# Recognising a Streptomyces carrier domain with a minibinder

A surface that mixes exposed hydrophobic side chains with polar loops poses a double problem: a partner must cover the greasy groups while replacing the hydrogen bonds that buried polar atoms once made with water. Here the surface belongs to a carrier domain-containing protein from Streptomyces, and the partner is a 93-residue minibinder.

Target sequence: MEAQEEIERWVLSVCEKIGLRAADVNADFFEAGGNSLAAMKIISQAEETFGEDALPPDDLFSRSTVREIAACILANSGRAPVTSES

Starting binder: SNISRQFKEAEGNFRRGINRTSVEDLDPEEFVEVLEDQLEFMKEVLERKGASEEEIKKKIKNFAESDLDFAKERFPGDEELPEKLKELIKKFI

All structures and outcomes below are computed from models of the interface, not measured. Each trial applies swaps to the parent sequence, the best design up to that point, and the swaps carry forward only where stated. Target residues are always identified as such; all others belong to the binder.

## Helix 3 and the surrounding contacts

Trial 1 swaps Asn62 to Ile and Ser66 to Asn, both in helix 3, and is predicted to improve binding greatly. The starting binder has no reliable placement on the target. Now Ile62 rests against target Phe30 and Glu31, while Asn66 lies along the target's Gly33–Asn35 loop and hydrogen-bonds to the backbone of target Phe30 and Gly34. Glycine leaves a backbone accessible, which plausibly suits an amide partner, though either swap could drive the gain. Both enter the parent sequence.

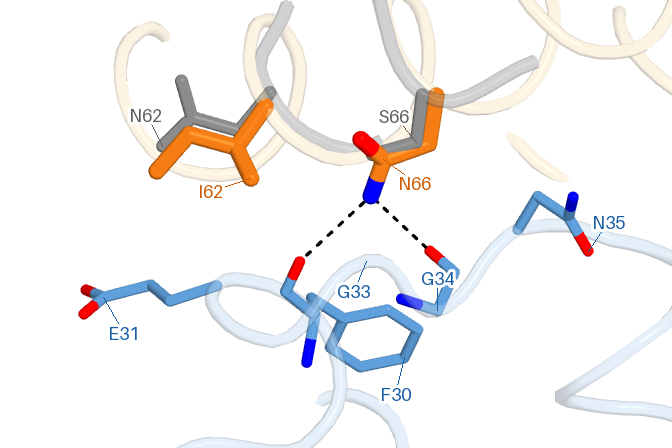
Ser66 to Asn and Asn62 to Ile, with old side chains gray, new ones orange, and target Phe30, Glu31, Gly33, Gly34 and Asn35 blue. Each close-up shows one of several predicted models, with close polar atoms joined by dashes; the discussion ignores those that don't recur across predictions.

In trial 2, Val34 to Tyr in helix 2 and Asn66 to Thr are predicted to impair binding severely. The model no longer settles on a bound arrangement. Short, branched threonine may fail to reach the backbone that Asn66 engages, or tyrosine may be too bulky where Val34 only grazes target Met40.

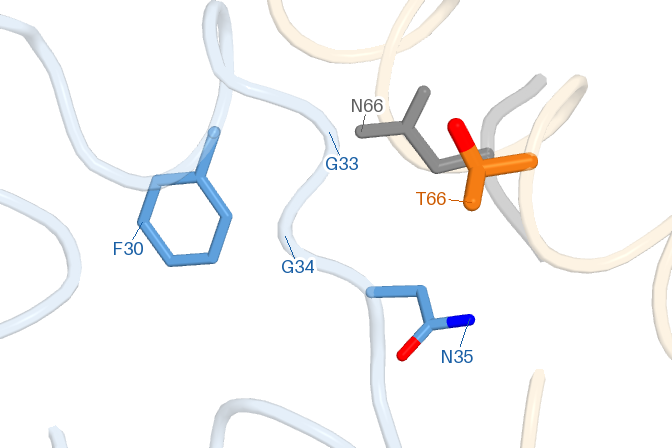
Asn66 to Thr beside target Phe30, Gly33, Gly34 and Asn35.

Trial 3 combines Phe14 to Tyr in helix 1 with Glu24 to Asp in a loop, leaving predicted binding about the same. Either ring lies against target Ile43, Pro57 and Phe61, so the hydroxyl seems tolerated. The shorter Asp24 gives up contact with target Leu37 and a salt bridge to target Lys41, suggesting that neither is essential.

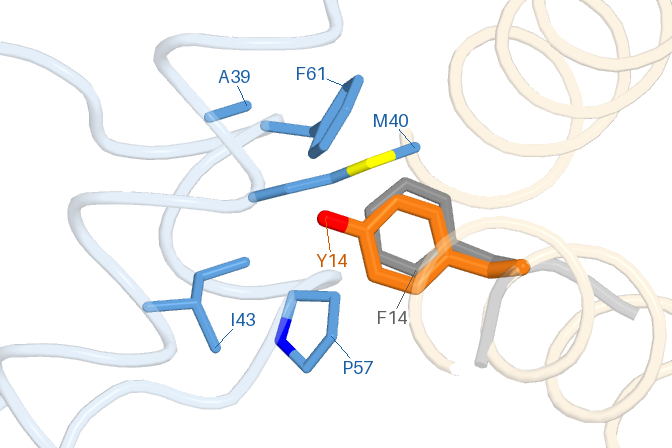
Phe14 to Tyr among target Ala39, Met40, Ile43, Pro57 and Phe61.

Leu35 to Ile in helix 2 and Asp67 to Leu in helix 3, tested in trial 4, sharply impair predicted binding. No credible complex emerges. In the parent sequence, Leu35 merely brushes target Ser36, whereas Asp67 hydrogen-bonds to both that serine's side chain and its backbone. A leucine side chain can do neither, making position 67 the likelier cause.

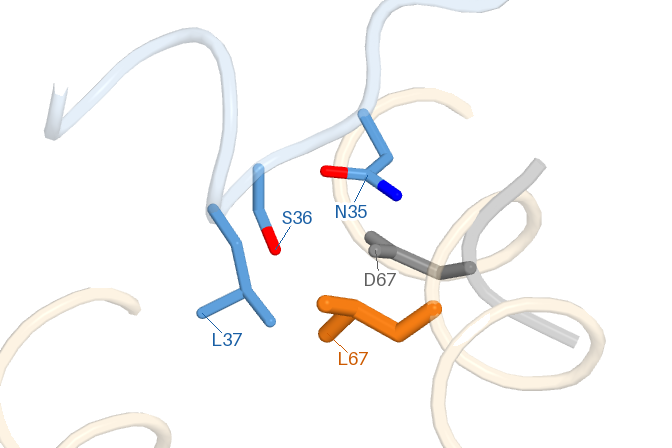
Asp67 to Leu beside target Asn35, Ser36 and Leu37.

Trial 5 pairs the loop swap Val23 to Ser with Asn66 to Asp, and predicted binding weakens. Ser23 loses valine's hydrophobic contact with target Leu37 and Met40. Asp66 bonds to target Asn35 in place of the backbone, perhaps because a carboxylate cannot donate hydrogen bonds as an amide does. Phe63 gains a backbone hydrogen bond with target Ser36, but Asp67 loses its own bond to that backbone.

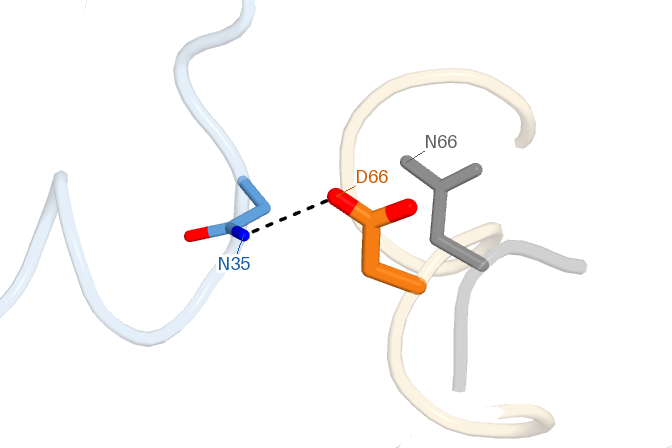
Asn66 to Asp near target Asn35, with the old binder overlaid on the new pose.

## Helix 1 and the binder's loop

In trial 6, Glu11 to Leu in helix 1 and Asp25 to Lys in the loop are predicted to improve binding. Leu11 settles against target Pro57, which glutamate hardly reaches, and a hydrocarbon side chain is a natural match for proline's nonpolar ring. Position 25 has no lasting target contact before or after, although its charge reversal could act indirectly. Both swaps are kept.

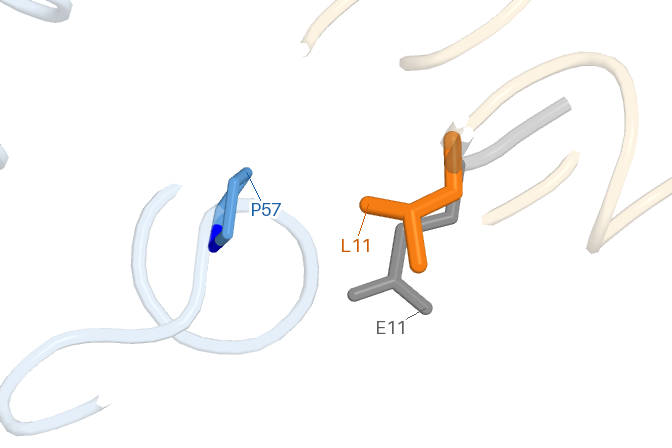
Glu11 to Leu beside target Pro57.

## The polar contacts along helix 3

Trial 7 changes Asp67 to Glu and Phe70 to Asn in helix 3, impairing predicted binding. Glu67 preserves the hydrogen bonds to target Ser36 but fits less closely against it, and Asn70 abandons the ring's contact with target Leu37. Elsewhere, Phe14 leaves target Ile43 and Met42 leaves target Phe30. Lost packing is therefore a plausible explanation.

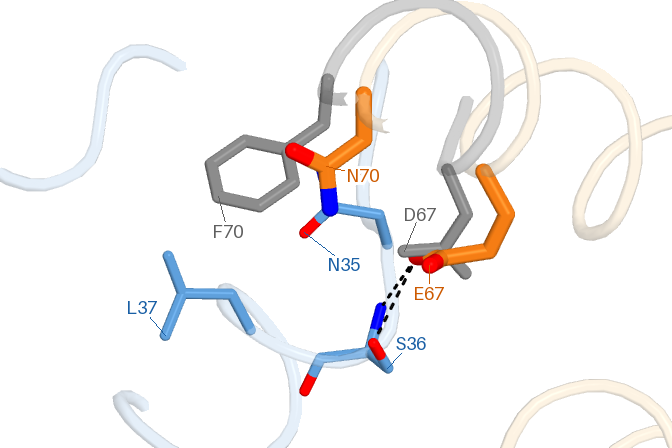
Asp67 to Glu and Phe70 to Asn with target Asn35, Ser36 and Leu37.

With Glu24 to Gln and, in helix 3, Lys59 to Tyr, trial 8 is predicted to impair binding heavily. The binder's placement becomes uncertain. Lys59 in the parent sequence hydrogen-bonds to target Ser64 and the backbone of target Phe61, and a rigid ring may not fit where that flexible chain does. Gln24 cannot form the salt bridge, but trial 3 suggests that this loss is tolerable.

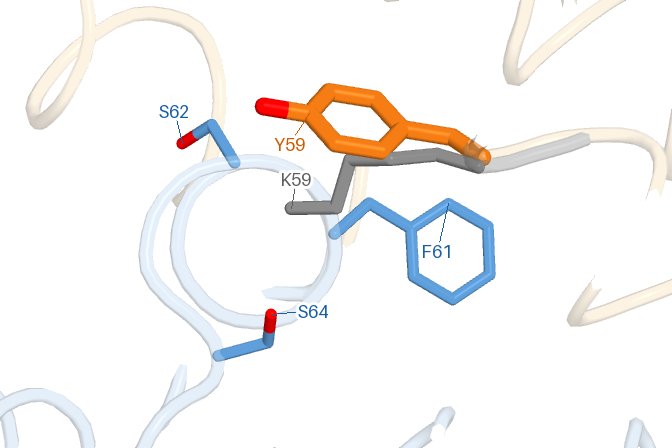
Lys59 to Tyr near target Phe61, Ser62 and Ser64, with the variant overlaid on the earlier pose.

Trial 9, Glu24 to Tyr with Asn66 to Asp, brings a large drop in predicted binding. There is no dependable structure to inspect. Another setback with Asp66 supports a need for the amide against the target backbone, though tyrosine at position 24 may add to the damage.

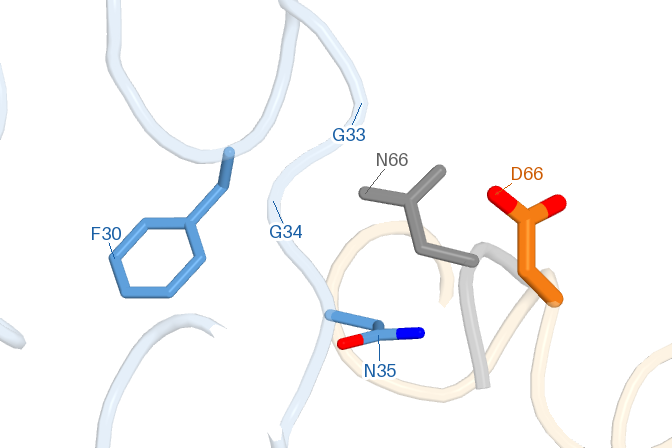
Asn66 to Asp beside target Phe30, Gly33, Gly34 and Asn35.

Lys59 to Arg and Asp67 to Asn leave predicted binding essentially unchanged in trial 10. Arg59 bonds to the backbone of target Ser62 in place of lysine's partners. Asn67 loses the bond to the side chain of target Ser36 but keeps the backbone bond and the packing. A compact polar group thus seems more important here than a negative charge.

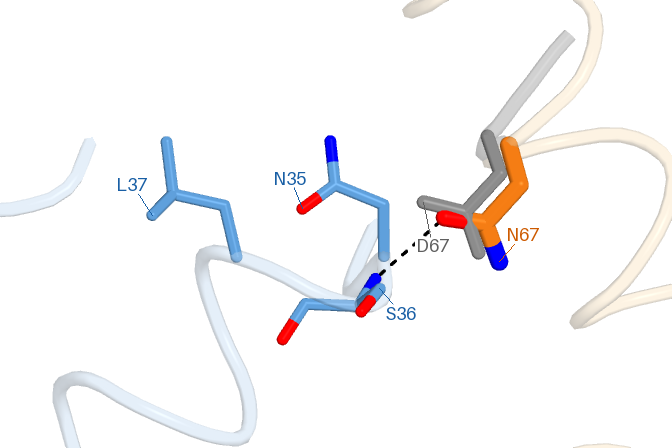
Asp67 to Asn with target Asn35, Ser36 and Leu37.

## Around target Phe61 and Ser62

Trial 11 swaps Met42 to His and Lys49 to Asn in helix 2 and is predicted to impair binding. Methionine spans target Phe30 and Phe61, whereas the more polar histidine reaches only the latter. Asn49 scarcely meets target Ser62, against which lysine rests. The binder shifts, gaining a salt bridge from Arg48 to target Asp58 but pulling Phe14 off target Ile43 and Phe61.

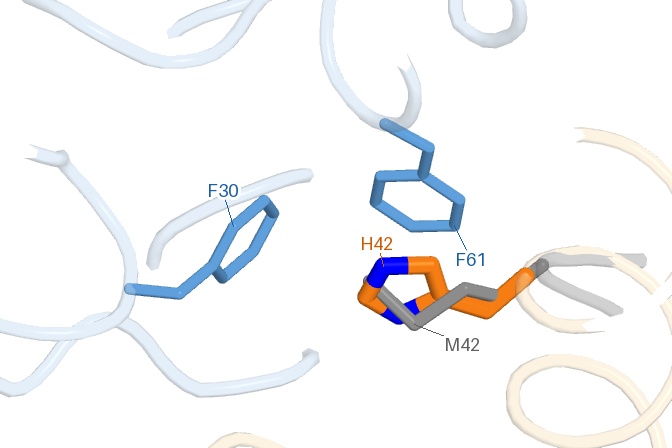
Met42 to His with target Phe30 and Phe61.

In trial 12, Lys59 to Arg accompanies Asp67 to Leu, and predicted binding falls steeply. No trustworthy complex results. This variant differs from that of trial 10 only at position 67, which isolates leucine as the problem, probably because it leaves the backbone of target Ser36 without a polar partner.

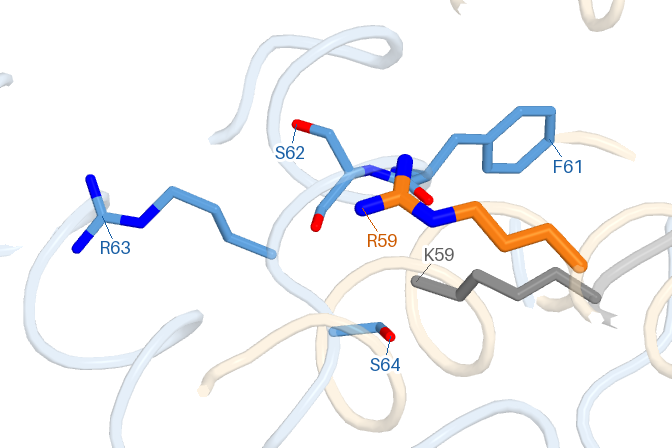
Lys59 to Arg near target Phe61, Ser62, Arg63 and Ser64, with the variant overlaid on the earlier pose.

Trial 13 introduces Arg15 to Tyr in helix 1 and Met42 to Lys, a pair expected to impair binding. Tyr15 trades a salt bridge with target Asp53 for contact with target Met40, Pro57 and Phe61, and Arg16 takes over the bridge as the binder moves. Phe14 loses target Ile43 and Pro57. Like histidine, Lys42 misses target Phe30, suggesting that this aromatic patch prefers a less polar partner.

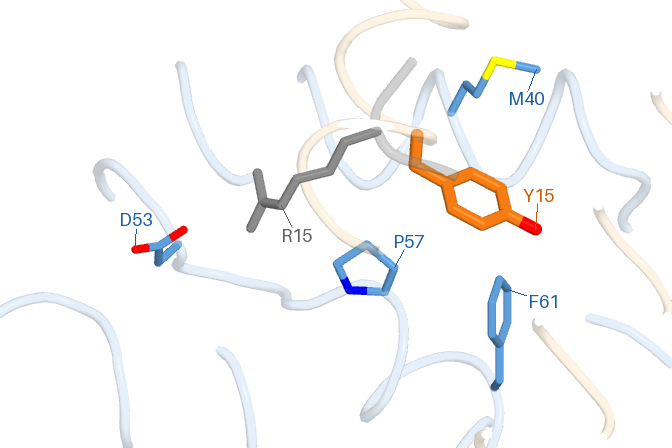
Arg15 to Tyr among target Met40, Asp53, Pro57 and Phe61.

Ile18 to Phe in helix 1 and Lys49 to Asn weaken predicted binding in trial 14. Position 18 still touches target Met40, and Asn49 adds a hydrogen bond to target Ser62. The cost may lie elsewhere: Met42 parts from target Phe30, and Lys59 loses its bonds to target Phe61 and Ser64.

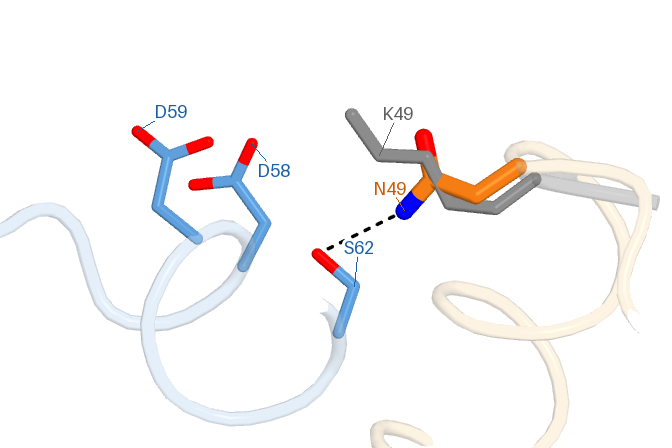
Lys49 to Asn near target Asp58, Asp59 and Ser62.

Trial 15 changes Leu46 to Tyr and Lys49 to Glu in helix 2, and computed binding is impaired. Tyr46 exchanges contact with target Ser62 for packing and a backbone hydrogen bond at target Phe61. Glu49 bonds to target Ser62 and pairs with target Arg63, while Arg48 pairs with target Asp58. Yet Met42 and Lys59 suffer the same losses as in trial 14. Polar contacts that compete with water may be poor compensation.

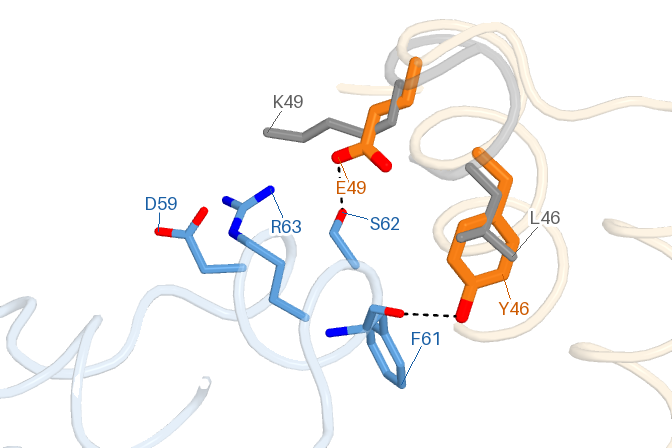
Lys49 to Glu and Leu46 to Tyr with target Asp59, Phe61, Ser62 and Arg63.

In trial 16, Phe41 to Leu and Met42 to Tyr in helix 2 are predicted to improve binding. Tyr42 spans target Phe30 and Phe61, while Leu41 retains target Pro57 and Phe61 but releases target Asp58. The smaller leucine may make room for the neighbouring ring. Phe14 and Val34 now lean on target Met40, and Gln38 bonds to the backbone of target Ser36. Lys59 again loses its hydrogen bonds, so they appear dispensable. Both swaps join the parent sequence.

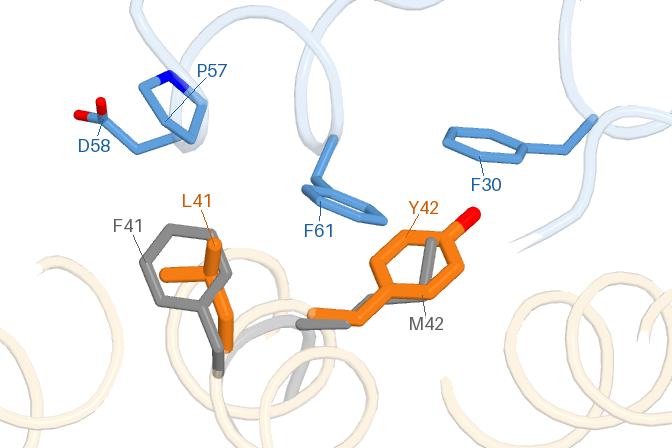
Phe41 to Leu and Met42 to Tyr with target Phe30, Pro57, Asp58 and Phe61.

Trial 17 couples Gly17 to Phe in helix 1 with Lys49 to Asn, and predicted binding improves. Local contacts do not explain why: Gly17 skims target Met40 while Phe17 makes no consistent contact, and Asn49 touches target Ser62 without the backbone bond that lysine has by this stage. The binder does reposition, with Ser4 bonding to target Asp58, Lys8 pairing with target Glu47, and Phe14 leaving target Met40 and Ile43. Since Asn49 also appears in poorer variants, the gain may depend on Phe17 or on the changed parent sequence. Both swaps are retained.

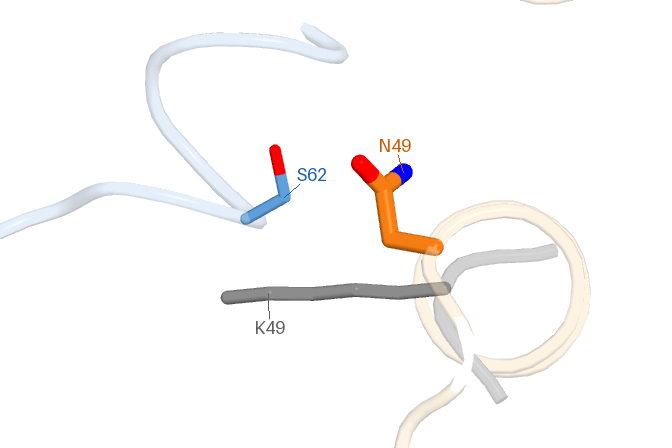
Lys49 to Asn beside target Ser62.

## The whole interface

The design from trial 17 is the best overall, with a confidently modelled interface and far better predicted binding than the start.

Final binder: SNISRQFKEALGNFRRFINRTSVEKLDPEEFVEVLEDQLELYKEVLERNGASEEEIKKKIKIFAENDLDFAKERFPGDEELPEKLKELIKKFI

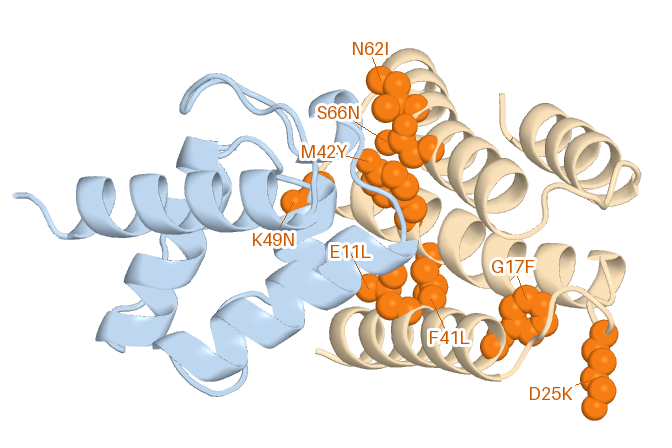
The final complex, with the target pale blue, the binder pale orange and side chains that differ from the start as orange spheres.

The predictions favor compact polar side chains facing the target's Gly33–Ser36 stretch: asparagine at position 66, and aspartate or asparagine at 67. Around them, hydrophobic Ile62, Phe63 and Phe70 cover target Phe30 and Leu37.

The target's Pro57 and Phe61 are best served by largely nonpolar partners, here Phe7, Leu11 and Tyr42. Tyr42 no longer touches target Phe30 in the final model, so that contact seems optional. Phe14 and Arg15 add cover for target Leu37, while Ser4, Lys8 and Gln38 supply polar links.

The models argue most clearly against leucine at 67. With less certainty, because the swaps come in pairs, they disfavor threonine or aspartate at 66, histidine or lysine at 42, tyrosine at 59, loss of the ring at 70, and extra salt bridges bought at the expense of hydrophobic packing.